Engineer: The target is a PaaI family thioesterase from Zhaonella formicivorans.

Target sequence: MEFRGNGMCFGCGESNPIGLKLRFVSEGDLFYSKYTPKPEFQSYAGVVHGGIVSTLLDEVMANHLLSRGLIVVTAELSVRFIKPVPVNAELKVVSKVKESKGRLSQMEGWIEDGSGQVLARGTAKMMHVGRQQ

Starting minibinder: GIRVRATLVLLDKNGKELGRWKYESSDEEKVIKQLRSELRREIAKLSPDGKPPEDFLEISHMVRNIAFKVGDYTLDVRIERYDDDEHHQ

Modelled complex:
């Protein structure tokens, strides 16, 4: 099976009209996205839905590996919600590769507010399903 | 038919555009290869040792919008897909 992008990814797709349209920065060993969640993505008033928090972590961690030429699928995602994540505030969603063995990469990620305070953390197991080129 | 456009922009620390490269074709693999080649070349020019990081990025069909920060410079990559038949119908 070949995994291909078509621009409609909910996380980063340019063509998805309801997508998050995440943009990424690669800087040394760090991979991150700065993102301001829209009010449409709230659960309780002013608070980003936990599913969206999870999507932010999953997407940045997956795109980290994609940026290194690995085509991956998320096999496991674990999220710890530490503090409420506010809508309308710029967040920094960060990814780091913990380790890779065989066809599996273990990832960690976190979401910081503008002061650098961590609001949520995640870990993921990403299964390698191909390599670009 | 479906066409792919890849744009690479070199920015200084203030966001001023210092260079721009565009590649466009109905052959997505060709466009991506051209983009990778130029991106690798530009990263090498900006790197202190004249070569890209050993774990150099392999731009894939699934990665669309990424900025590479190298020192005070930014190489901004955008890849778009569009159907030019809408403009001729």

Analyst: Every structure and every effect on binding here is computed from a prediction of the interface, rather than measured.

Engineer: What does L57P/E58Y/M62N do to the starting binder?

Analyst: Predicted affinity increases, and this mutant becomes the best design so far. All three swaps lie in a binder loop. M62 rested against the target's F3, L66 and I71, whereas N62 hydrogen-bonds to the backbone of F3 and G5 and touches R4. Y58 lies against the target's G69, Q132 and Q133, bonding to both glutamines' backbone, though E58's backbone bond to S67 goes. P57 gives up leucine's contacts with the target's S67 and R68. The new polar anchors plausibly outweigh those losses.

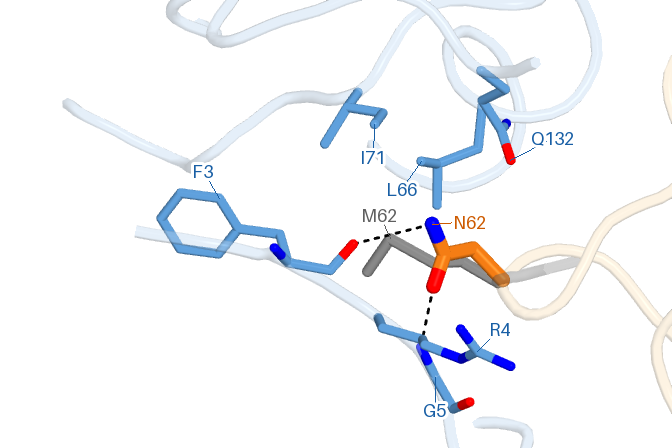
M62N beside target F3, R4, G5, L66, I71 and Q132, with the old side chain gray, the new one orange and target residues blue. Each close-up shows one of several predicted models, with close polar atoms joined by dashes; only those that persist from model to model count as bonds in the text.

Engineer: What about H61D/I66W on top of that?

Analyst: The calculation disfavors it. It yields no reliable bound structure, so I can only reason from the old contacts. The binder's H61 hydrogen-bonded to the target's R4, and I66, on the binder's third strand, nestled against the target's F24 and F31. Tryptophan may be too bulky there, but either swap could be responsible.

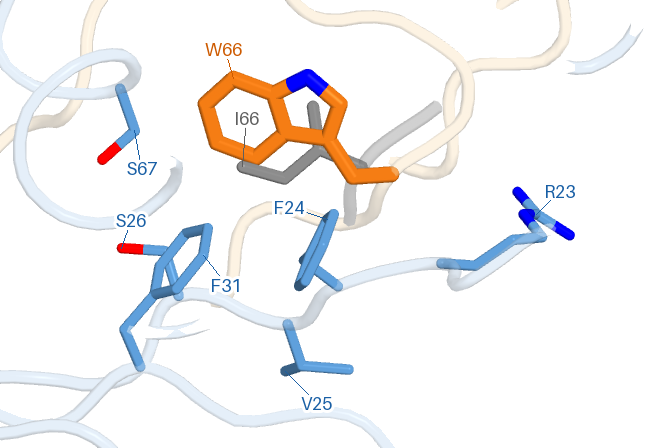
I66W with target R23, F24, V25, S26, F31 and S67.

Engineer: And D55N/H61I/R81E?

Analyst: This mutant is favored, and its swaps carry forward. On the binder's fourth strand, R81 touched the target's N6; E81 instead forms a salt bridge with the target's R4, while a bridge from binder E29 to R4 disappears. I61 still leans on R4 without histidine's hydrogen bond, and N55 has no lasting contact where aspartate had only faint ones. Replacing a positive charge with a negative one near an arginine is the likeliest benefit, though it isn't isolated.

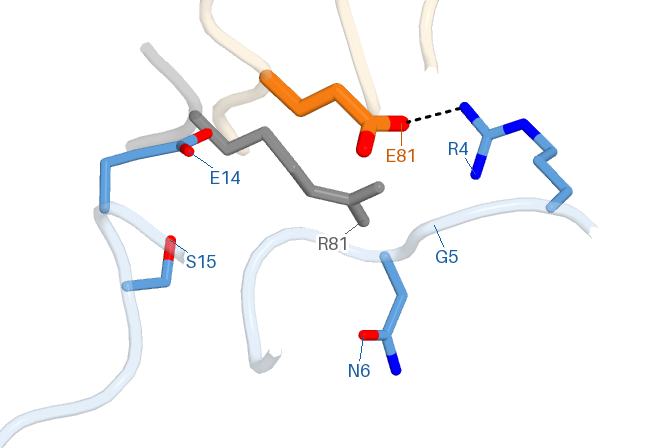
R81E with target R4, G5, N6, E14 and S15.

Engineer: How does Y58L/N62L/R64P fare?

Analyst: Predicted affinity decreases sharply. The binder's L58 keeps a backbone bond to the target's S67 but no longer reaches G69, Q132 or Q133. L62 settles against the target's L66 and I71, giving up hydrogen bonds to G5 and Q132. P64 loses arginine's bond to the target's G5 backbone and its salt bridge with E14. Nonpolar contact seems a poor substitute for this loop's polar network.

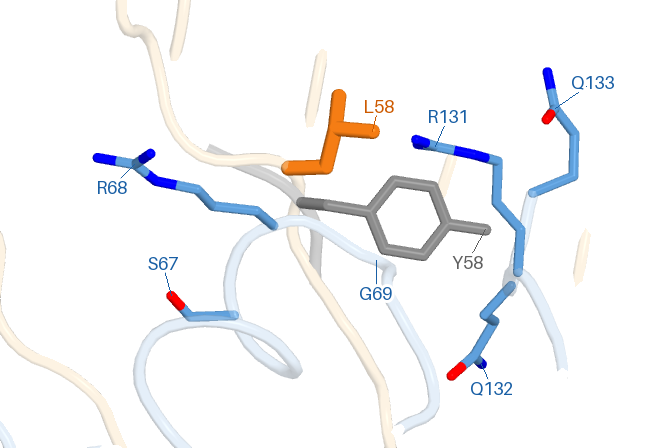
Y58L with target S67, R68, G69, R131, Q132 and Q133.

Engineer: What happens with V63I/R64E/F68N/K69L?

Analyst: It is strongly disfavored, and no dependable binding arrangement emerges. Previously, the binder's V63 touched target L66, R64 paired with target E14, and F68 and K69 lay along the target's V25 to E27 stretch. Glutamate at 64 could repel E14, but with four swaps and no trustworthy structure, that is conjecture.

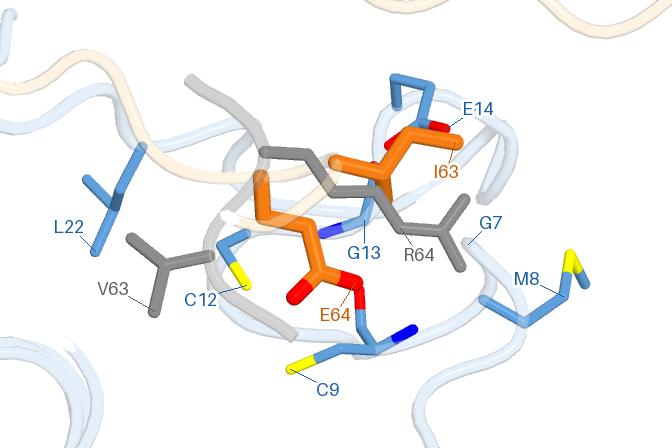
R64E and V63I laid onto the earlier design's pose, with target G7, M8, C9, C12, G13, E14 and L22.

Engineer: What do the predictions say about N65V/A67E?

Analyst: The modelled affinity falls. Both positions are on the binder's third strand, which pairs with the target's F24 and S26 through backbone hydrogen bonds. Those bonds survive, V65 adds contact with the target's E14 alongside R23, and E67 adds contact with V25. The contacts don't explain the decline.

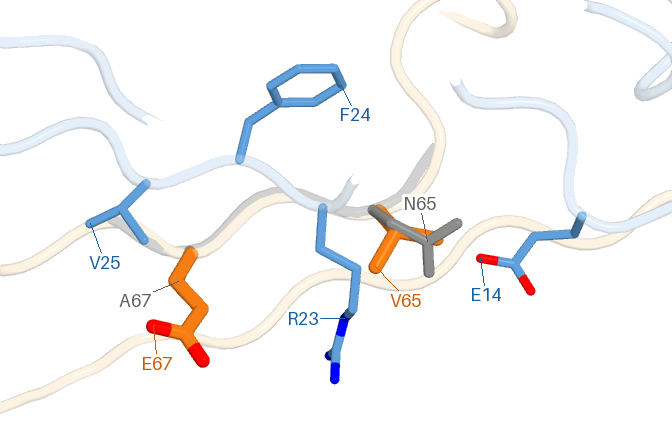
N65V and A67E with target E14, R23, F24 and V25.

Engineer: And V63I/N65D/A67V?

Analyst: The calculation disfavors this one too. The binder's D65 gains a salt bridge to the target's R23 but loses the backbone bond to F24. V67 keeps its strand pairing and touches target V25, while I63 only grazes the target where valine sat against L66. The binder's N62 also lets go of Q132. The new charge pair may not repay those losses.

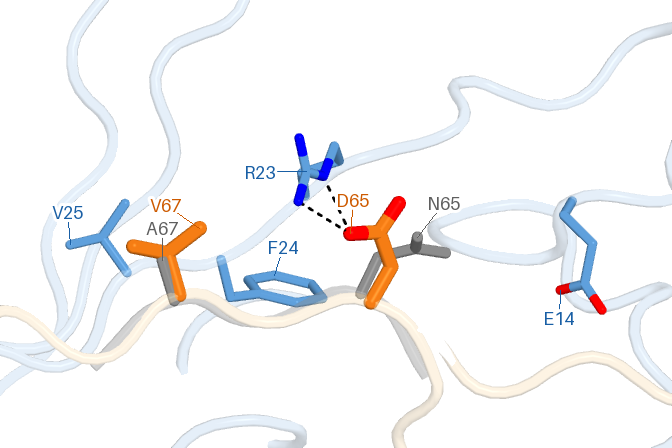
A67V and N65D with target E14, R23, F24 and V25.

Engineer: Where does R64E/N65F/K69S/D76E land?

Analyst: Far below the best design so far in predicted affinity. The binder's E64 bonds to the target's backbone at G7 and E14, replacing arginine's G5 bond and E14 salt bridge. F65 still touches target R23 but no longer pairs with F24. S69 loses lysine's backbone bond to S26 and its contact with V25 and E27, and E76 drops aspartate's salt bridge to R23. The strand pairing frays at both ends, which probably contributes.

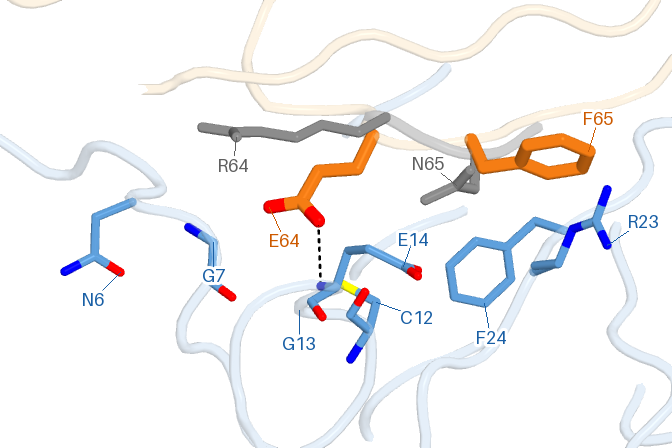
R64E and N65F with target N6, G7, C12, G13, E14, R23 and F24.

Engineer: What is the effect of V63L/F68V?

Analyst: Predicted affinity rises, making this the best design so far. The binder's L63 reaches the target's F24 and S67, where valine touched L66. V68 only brushes the target's S26, on which phenylalanine had rested, and binder N55 picks up a hydrogen bond to target D29. Leucine's longer reach toward an aromatic ring is a reasonable explanation, though the swaps aren't tested separately.

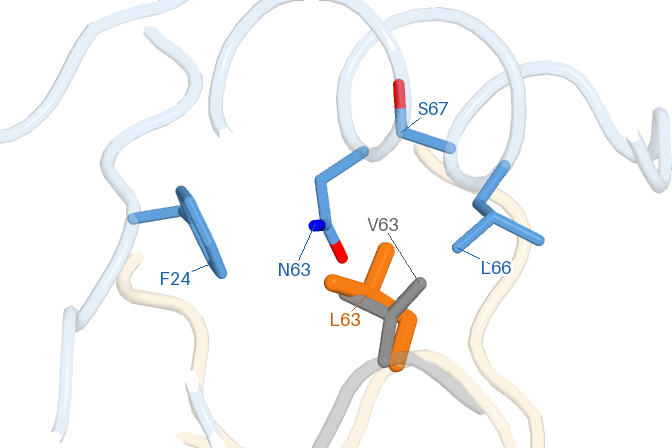
V63L with target F24, N63, L66 and S67.

Engineer: How about L63E/V68F/E81Q from there?

Analyst: It is heavily disfavored, with no credible model of the complex. The binder's L63 had lain against target F24 and S67, and E81 had paired with R4. Earlier designs accommodated F68, so I suspect the charge introduced beside F24, the charge removed beside R4, or both.

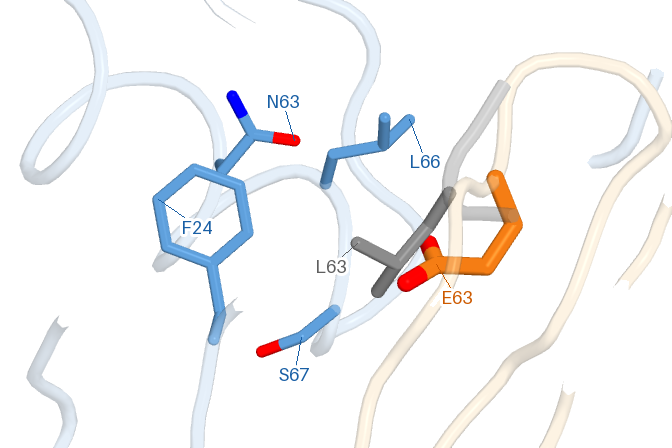
L63E with target F24, N63, L66 and S67.

Engineer: What comes of N55D/N65Y/I66V/E81K?

Analyst: A large decrease in predicted affinity. The binder's K81 puts a positive charge near the target's R4 in place of the salt bridge. The shorter V66 keeps target F24 but loses F31. Y65 lies across target E14 and R23 without the F24 backbone bond, and binder L63 also leaves F24. D55 stays by the target's D29, now bonding to its backbone and touching G28. Repulsion and a looser hydrophobic fit are both plausible causes.

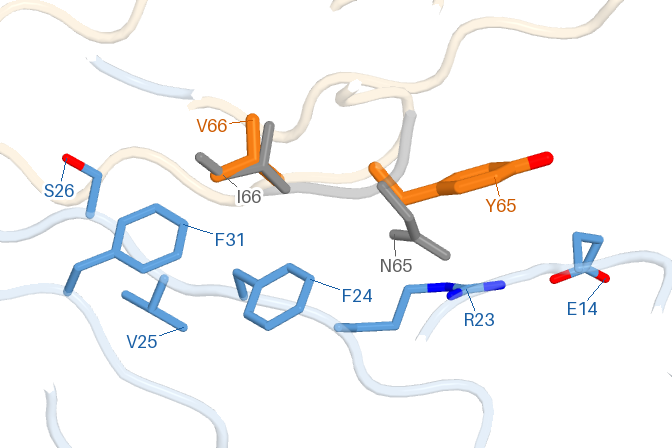
N65Y and I66V with target E14, R23, F24, V25, S26 and F31.

Engineer: And R36S/I61R/E81Q?

Analyst: The calculation strongly disfavors it. The binder's R61 still touches the target's R4 but brings a like charge, while neutral Q81 loses the salt bridge. Binder R64 also loses its bond to target G5. S36, in the first helix, gives up only a faint contact with target Q133. The less welcoming charge around R4 looks like the main problem.

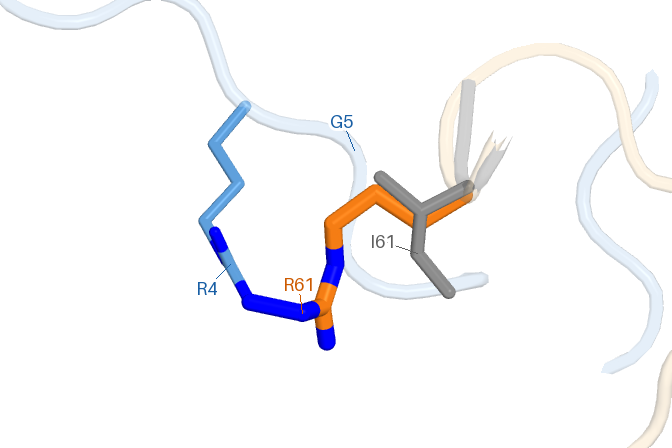
I61R with target R4 and G5.

Engineer: What does K33R/V70I do?

Analyst: Predicted affinity is essentially unchanged, so the best design so far stays. Binder position 33 is in the first helix and 70 is on the third strand. Neither holds a steady contact with the target before or after these conservative swaps.

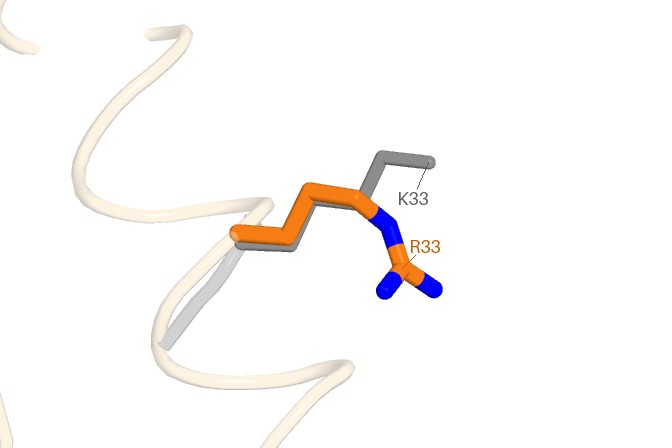
K33R, with no target residue close enough to be drawn.

Engineer: How does F56E/N65D/E81R compare?

Analyst: Computed affinity drops steeply. The binder's D65 again gains a salt bridge with target R23 and loses the F24 backbone bond. R81 faces the target's R4 with a like charge, and binder L63 slips off F24. Position 56 only skims target S67 either way. Binder R64 gains a salt bridge with E14, but apparently the new pairs cannot offset the losses.

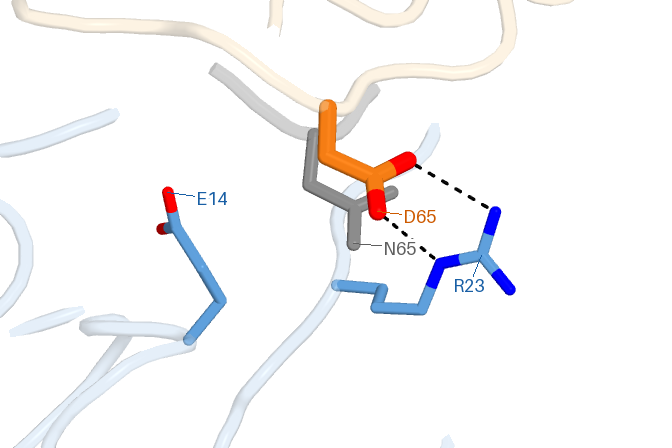
N65D with target E14 and R23.

Engineer: What about I66M/A67N/E81F?

Analyst: This mutant is disfavored by a wide margin. The binder's M66 keeps target F31 but loses F24, and neighboring N65 loses its backbone bond to F24. N67 preserves its own pairing and adds contact with target V25. F81 hardly meets R4, and the salt bridge is gone. Weaker holds on both F24 and R4 could account for it.

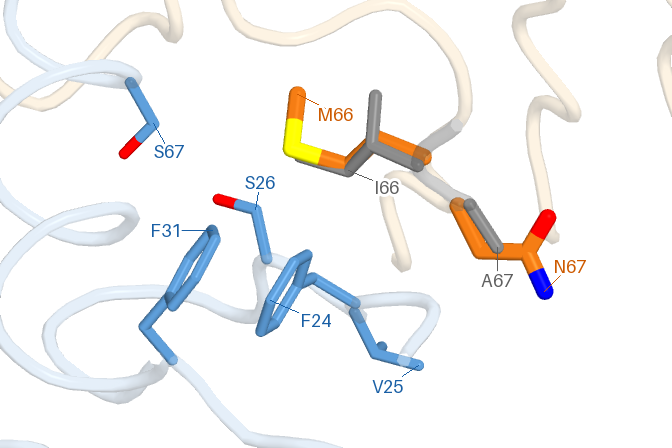
A67N and I66M with target F24, V25, S26, F31 and S67.

Engineer: And E29K/I32L/I43L/N65Y?

Analyst: Predicted affinity increases, and these swaps are kept. The binder's Y65 lies against the target's E14 and R23, hydrogen-bonds to E14 and retains the F24 backbone bond. In the first helix, K29 just grazes target Q133, while L32 and L43 make no steady target contact. Binder Y58 loses its bond to the Q132 backbone. Tyrosine is the most visible gain, but the helix swaps may contribute. It also appeared in a strongly disfavored mutant, alongside I66V and E81K and without the F24 bond, so context probably matters.

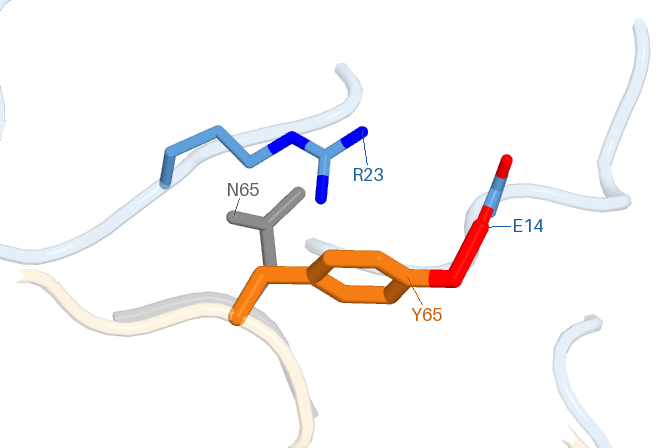
N65Y with target E14 and R23.

Engineer: Which design is best overall?

Analyst: That last mutant, which combines L57P/E58Y/M62N, D55N/H61I/R81E, V63L/F68V and E29K/I32L/I43L/N65Y. It is very strongly favored over the start, and its interface is predicted with confidence.

Final sequence: GIRVRATLVLLDKNGKELGRWKYESSDEKKVLKQLRSELRRELAKLSPDGKPPENFPYISINLRYIAVKVGDYTLDVRIEEYDDDEHHQ

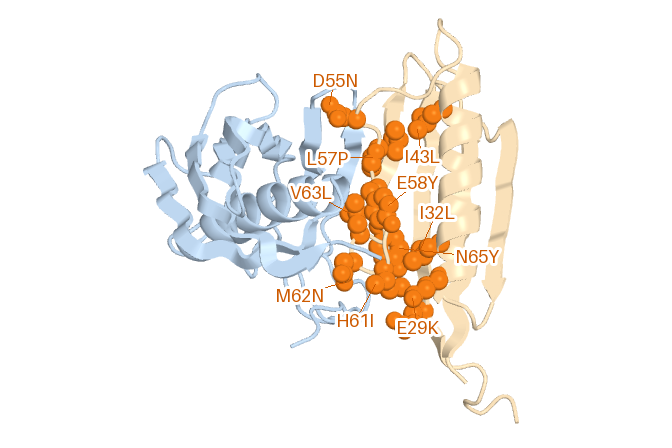
The whole final complex, with the target pale blue, the binder pale orange and side chains that differ from the start as orange spheres.

Engineer: So what does this target want from a binder?

Analyst: The predictions favor a strand whose backbone pairs with the target's F24 and S26 through binder positions 65, 67 and 69. Along it, they favor tyrosine at 65 across target E14 and R23, isoleucine at 66 against F24 and F31, alanine at 67, and lysine at 69 against V25 and E27.

In the preceding loop, they favor Y58 against the target's G69, Q132 and Q133, L63 against F24 and S67, and N62 and R64 as hydrogen-bond donors to the backbone around G5. The target's R4 is best met with acidic partners, binder E81 and E28, with I61 resting alongside.

The things to avoid are positive or neutral replacements for E81, charged residues at 61 or 63, substitutes for R64 or I66, and salt bridges gained at the cost of strand pairing. Because the swaps always come in groups, these preferences are inferred from combinations.